The target was an ASCH domain-containing protein from bacteria.

Target sequence: MDHGPDAMIALSIRQPYIELILRGIKKIEYRTRPTRRRERVYLYASTILADDPQSWAHLGLDPDELTRGRLVGTVEIVDCTGAPGDYQWRLARPERLAQPIRPLKRPQPMFFYPF

Starting nanobody, numbered sequentially rather than by an antibody scheme: EVQLVESGGGLVQPGGSLRLSCAASGRAFSSYFMAWFRQAPGQEREFVAGIFRKSGYTLYADSVRGRFTNSRDNSKNTLYLQMNSLRAEDTAVYYCAAPKNPLRLGSKFSESDFYWGQGTLVTVSS

Structure prediction before any mutation:
Amino acid sequence: MDHGPDAMIALSIRQPYIELILRGIKKIEYRTRPTRRRERVYLYASTILADDPQSWAHLGLDPDELTRGRLVGTVEIVDCTGAPGDYQWRLARPERLAQPIRPLKRPQPMFFYPF
Amino acid sequence: EVQLVESGGGLVQPGGSLRLSCAASGRAFSSYFMAWFRQAPGQEREFVAGIFRKSGYTLYADSVRGRFTNSRDNSKNTLYLQMNSLRAEDTAVYYCAAPKNPLRLGSKFSESDFYWGQGTLVTVSS
């Protein structure tokens, strides 16, 4: 299972956060771990919804209107700041895929290669 | 016109159960999201549970998760809050709420963002 030079990794994120990223509203992904990745990644919409009433209410969309279990876009990780247990992954240039793509490999909680 | 009328409150012993109802009319029930809040004496209103119109997906405050169940009956334009395993700290006036407009990103829930019912009192006491 070779990850050739053109392989793009996927980042798994719960809705509605992916939709907020794709709309350019959410520019920081909060994580407990740092990342050294500075590259474009697929956005994989987790099958688990975020338990965040304010983000859902602010989006104004029902969860049934959002895609889950698919790659839905890409985004570039451009920076990572913070301290142990509280890191901010800065995201830029979100792009929505023309159609959602089913990953060929089993999704993982954070990063995984979808092909 | 928006109308929200809560009912089902009362006195119950700790560990008991109650089911609250919210009869909704006008665009309150057609809203994408409806919620229950509660207010204890001397406290601000706090979010308890929310439910989406289309999916029925529900959100809960941590303090009630696993004990309360929010649901809606579209045929009766009614929201329900089934409250089990009640505790003294659940004592409050419970309000049904619907947002006036889609809520804005990054803002805390504000009382002015919602239409409110008149409330129904729940007292949990031995």

Every structure and outcome here reflects a computed view of the interface, not a laboratory measurement.

In the first variant, F52M, L59I and L105N together seemed to diminish predicted affinity. Neither this variant nor the starting nanobody could be placed reliably on the target, so contacts offered no explanation. The starting sequence remained the template, the best design so far and the basis for further changes.

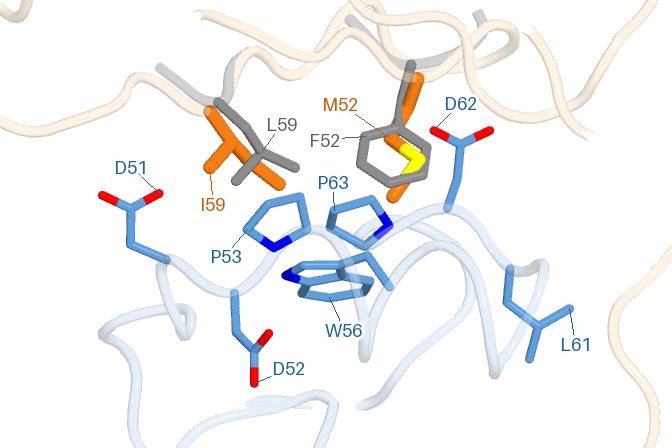
F52M and L59I near target Trp56 and Pro63, with old side chains in gray, new ones in orange and target residues in blue. Only one of the repeated predictions is pictured each time, with dashes for its possible hydrogen bonds; the description keeps to bonds found in a majority of the models.

The pair F52R and S55D was, by prediction, a loss for binding. Both changes put charges into the binder's CDR2 loop, but without a dependable pose their partners were unknown.

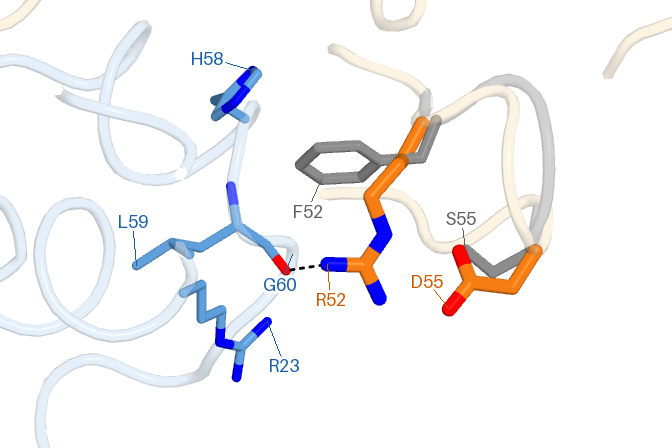
F52R and S55D with target Arg23 and His58, the old binder laid onto the new pose.

Modeling suggested that, upon L105G, the binder gained affinity for the target. A credible pose emerged, with the backbone of Gly105, in CDR3, hydrogen-bonded to target His58. Removing the leucine side chain may have let the loop approach more closely or bend more freely. This variant became the template.

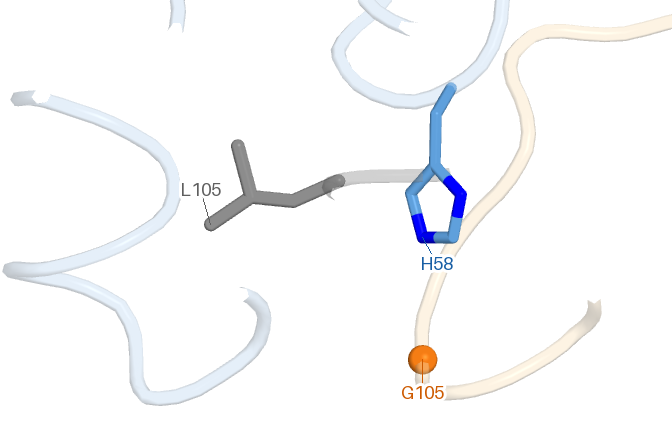
L105G beside target His58, the old binder laid onto the new pose.

For the binder carrying L103S and F114V, predicted association was disfavored relative to the template. Binder Leu103 had rested against target Ala57 and His58, with a main-chain hydrogen bond to Ala57, a residue that binder Phe114 only grazed. The variant had no reliable pose. Lost leucine packing was a plausible cause, though the changes were not separated.

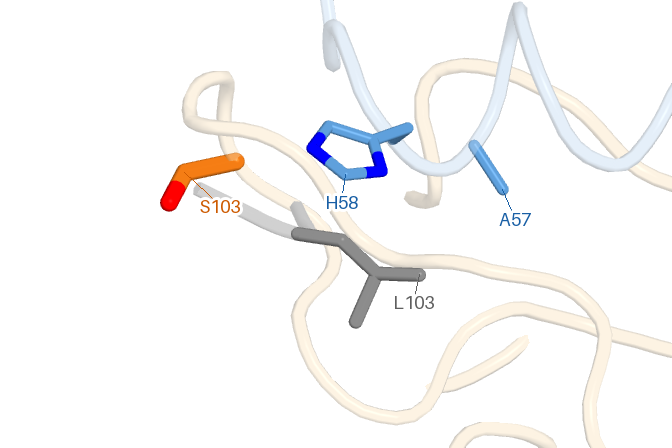
L103S beside target Ala57 and His58, the variant laid onto the earlier pose.

The sequence containing Y57F and G106P was predicted to bind much more tightly, and it became the template. Binder Tyr57 had packed against target Leu49, whereas Phe57 reached Pro63 as well. Binder Pro106, like the glycine before it, only brushed target His58, but may have stiffened CDR3. Among other adjustments, binder Tyr32 and Ser55 gained packing against target Leu61 and Pro63, respectively. Neither change could be credited alone.

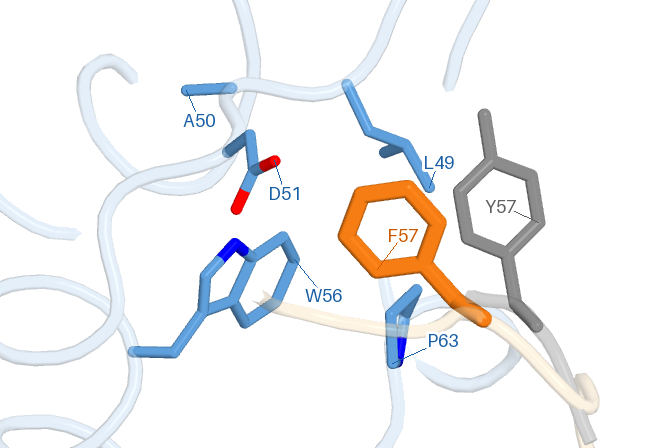
Y57F among target Leu49, Trp56 and Pro63.

G105I yielded a binder expected to grip the target less firmly than the template did. Isoleucine leaned on target Gly60, but the glycine's backbone hydrogen bond to target His58 disappeared. Binder Leu103 also lost its packing against target Ala57 and its main-chain bond to Gly60. A branched side chain probably fitted this turn poorly.

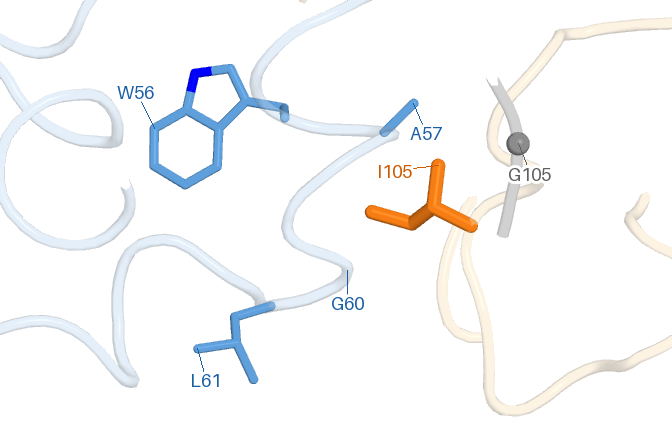
G105I near target Ala57 and Gly60, the old binder laid onto the new pose.

Together, F57Y, R104L and P106I seemed to diminish predicted affinity sharply. Binder Tyr57 kept the packing against target Leu49 and Pro63, and Ile106 made only glancing contacts. Binder Leu104, however, lacked the main-chain hydrogen bond that arginine had made to target Ala57, while binder Leu59 and Tyr60 let go of target Asp51. The damage could not be assigned to one change.

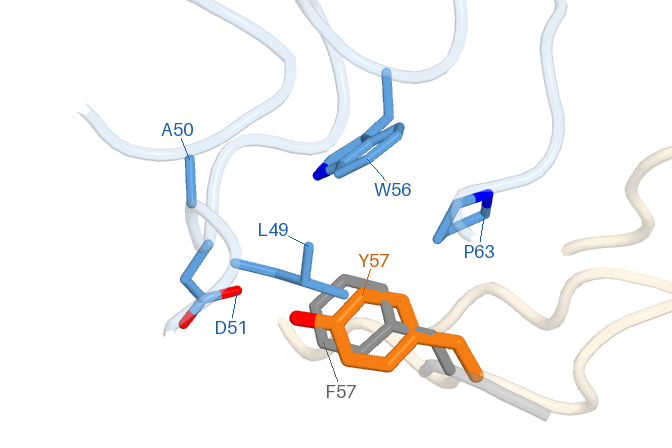
F57Y among target Leu49, Trp56 and Pro63.

Combining R104S with F109L amounted to a large predicted loss for binding. Binder position 104 again lost its main-chain bond to target Ala57. Binder Phe109 had covered target Pro53 and Ala57, but the smaller leucine reached only Ala57. The bond from binder Gly105 to target His58 also vanished, suggesting a wider disturbance of CDR3.

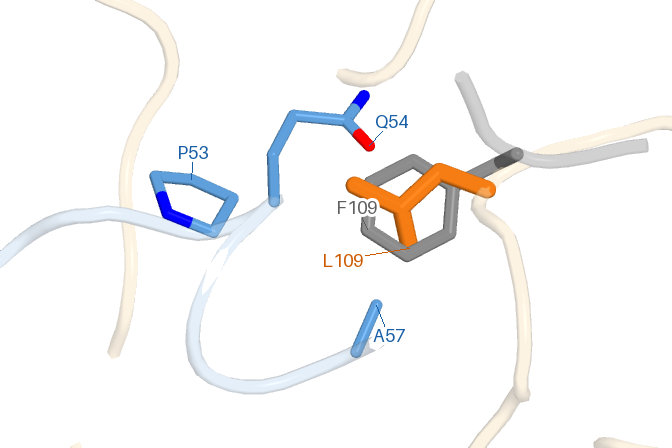
F109L beside target Pro53, Gln54 and Ala57.

Modeling suggested that, with P102G, S107T and F109R, the binder gained affinity. The new residues did little directly: Gly102 and Arg109 had no lasting target contact, and Thr107 skimmed target Ala57. Instead, binder Arg104 formed a salt bridge with target Glu65 and a hydrogen bond to the backbone of target Gly60, while binder Leu103 and Gly105 gave up their backbone bonds. The loop had apparently rearranged to pair opposite charges. All three changes were carried into the template.

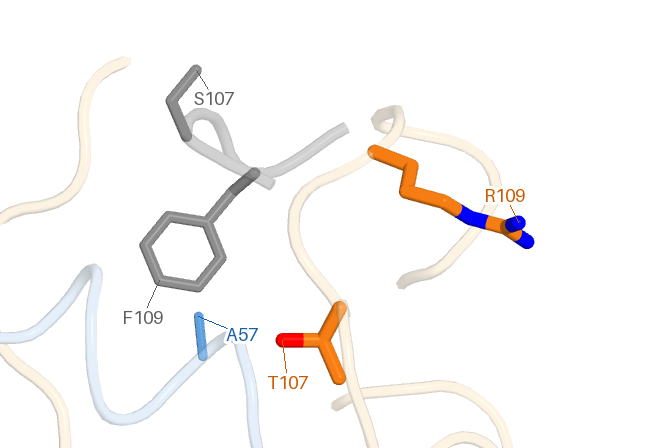
F109R and S107T near target Ala57, the old binder laid onto the new pose.

For the binder carrying T58I, computed association was less favorable than for the template. Binder Thr58 had scarcely reached target Asp51, and isoleucine made no persistent contact. So small a difference did not explain the result.

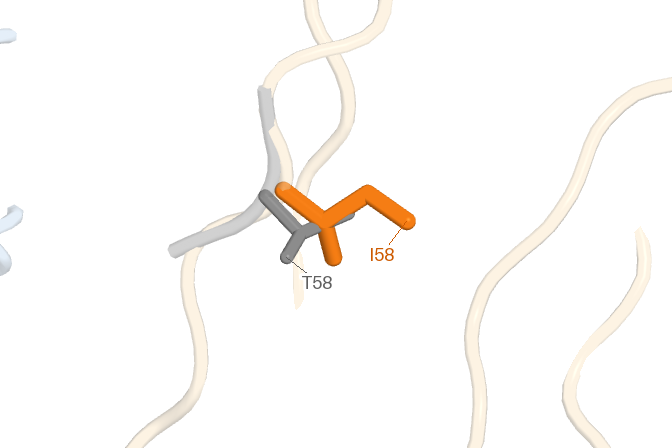
T58I, with no target residue close enough to be drawn.

The sequence containing R104A was predicted to bind more loosely. Alanine could neither pair with target Glu65 nor replace the hydrogen bond to the backbone of target Gly60. New packing by binder Pro106 and Thr107 evidently did not compensate. This single change pointed to the value of arginine's reach and charge.

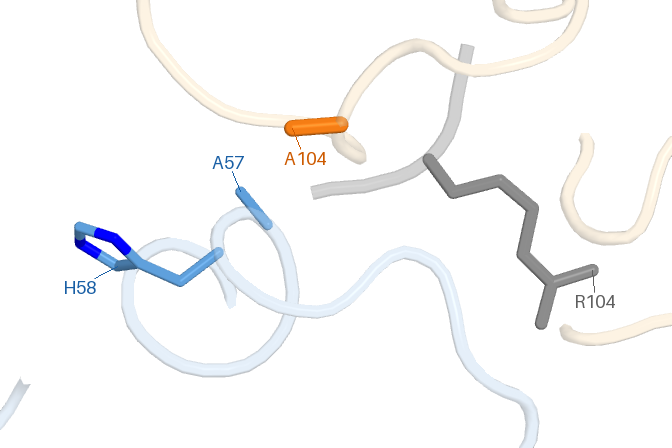
R104A near target Ala57 and His58, the old binder laid onto the new pose.

R104A, K108G and R109F yielded a binder expected to grip far less firmly than the template, and no trustworthy pose remained. Three positive charges had been removed from CDR3, although only Arg104 had held the target steadily. Any role for the other two was presumably indirect.

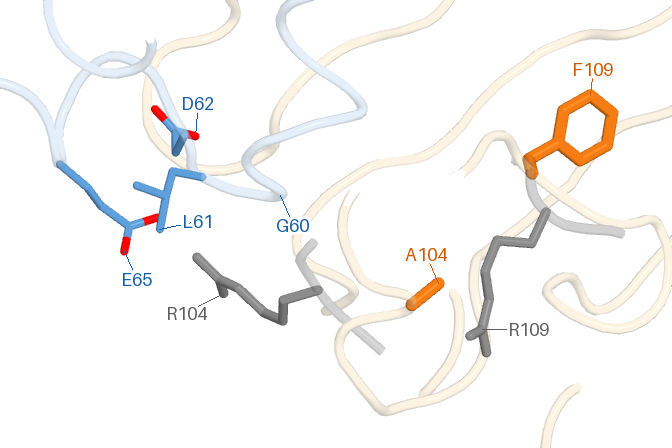
R104A and R109F with target Gly60 and Glu65, the variant laid onto the earlier pose.

The combination of F57Y, R104L and G105L seemed to diminish predicted affinity greatly. This variant also could not be placed with confidence. It removed the partner of target Glu65, restored bulk at binder position 105 and added a hydroxyl to the ring lying against target Leu49, Ala50, Trp56 and Pro63. Any of these might have contributed.

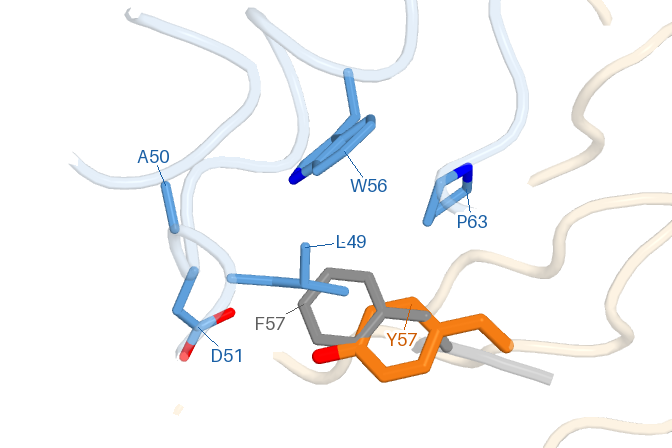
F57Y among target Leu49, Ala50, Trp56 and Pro63.

R104A with K108G was, in the prediction, a loss for binding. The salt bridge to target Glu65 was gone, and neither new residue held the target, although binder Pro106 settled against target Trp56 and Ala57. The penalty was milder than when R109F accompanied these changes, suggesting that arginine suited binder position 109 better than phenylalanine in this setting.

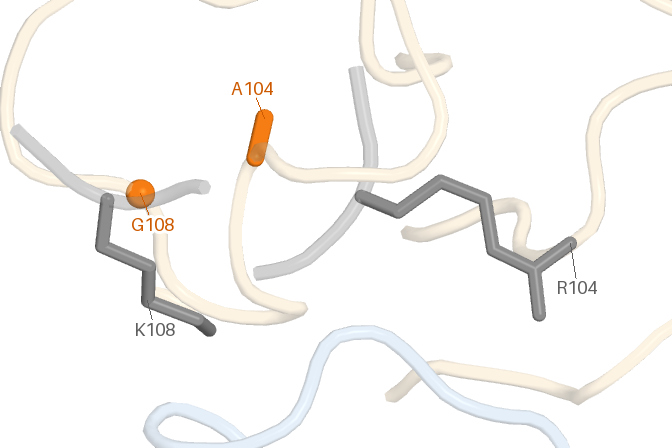
R104A and K108G, the old binder laid onto the new pose, with no target residue near enough to draw.

Modeling suggested that, upon S55I, the binder lost a great deal of affinity. Binder Ser55 had hydrogen-bonded to target Asp62 through both backbone and side chain while nestling against Pro63 and Asp64. Isoleucine kept only the Pro63 contact. Binder Lys54 also lost hold of target Asp62, and binder Phe57 of target Pro63. A small hydroxyl-bearing residue appeared to suit this acidic spot and help seat its neighbors.

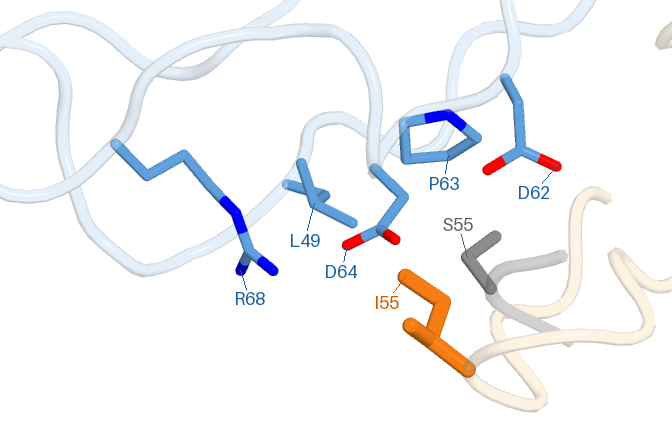
S55I beside target Asp62, Pro63 and Asp64.

For the binder carrying Y32H, predicted association was disfavored relative to the template. Tyr32, in the binder's CDR1, had lain against target Gly60, whereas histidine found no stable contact. Binder Arg104 also lost its hydrogen bond to that glycine. The larger ring may have been needed to reach the target backbone.

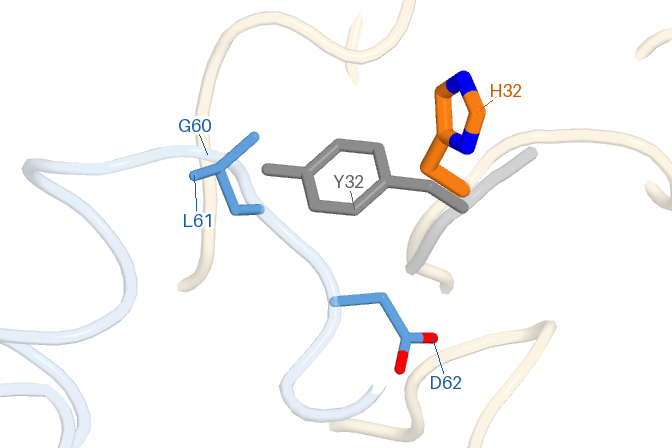
Y32H near target Gly60, Leu61 and Asp62.

The sequence containing F57K was predicted to bind far more loosely. Lysine retained contact with target Pro63 and formed a salt bridge with target Asp64, but sat near the like charge of target Arg68. The ring's packing against target Leu49, Ala50 and Trp56 was lost, and the pose shifted. An ion pair was apparently a poor substitute for covering this nonpolar patch.

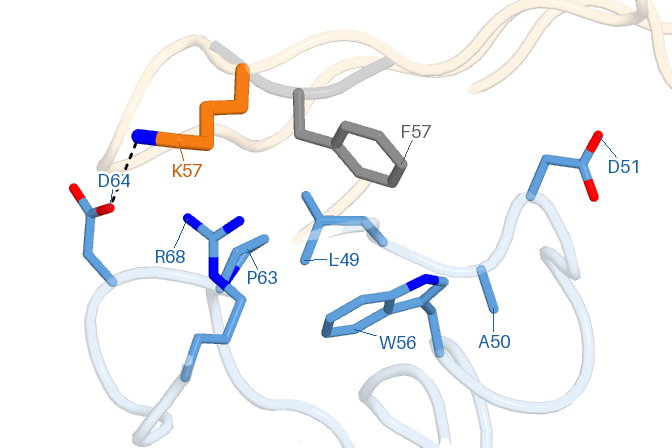
F57K among target Leu49, Trp56, Pro63, Asp64 and Arg68.

The best design overall carried Y57F, P102G, L105G, G106P, S107T and F109R. Its predicted binding was far better than that of the starting nanobody, and its interface was modeled with moderate confidence.

Final sequence: EVQLVESGGGLVQPGGSLRLSCAASGRAFSSYFMAWFRQAPGQEREFVAGIFRKSGFTLYADSVRGRFTNSRDNSKNTLYLQMNSLRAEDTAVYYCAAPKNGLRGPTKRSESDFYWGQGTLVTVSS

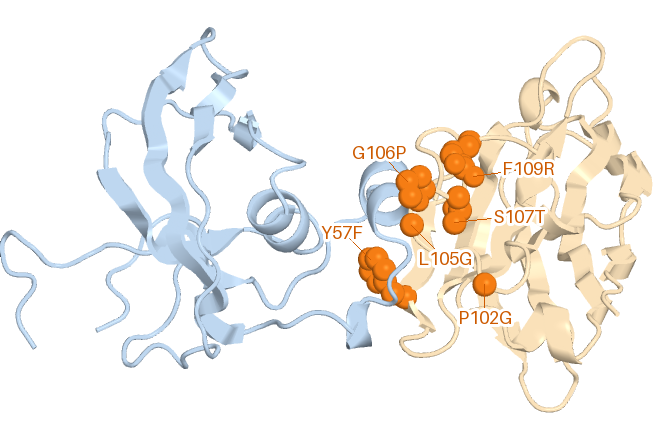
The final complex, with the target in pale blue, the binder in pale orange and side chains that differ from the start as orange spheres.

Against this target, the predictions favored a binder with phenylalanine at position 57 to cover the nonpolar patch, a small hydrogen-bonding serine at 55 for target Asp62, arginine at 104 for target Glu65, and tyrosine at 32 against target Gly60. Binder Phe52 and Leu59 added packing around target Trp56, and framework Tyr60 and Arg65 bonded to target Asp51, though none of these four was tested alone.

In CDR3, the predictions favored glycine at 105, along with Gly102, Pro106, Thr107 and Arg109, which arrived in combinations and may have acted through loop shape. They disfavored bulk at binder position 105, isoleucine at 55 or 58, histidine at 32, lysine at 57 and every variant that removed Arg104.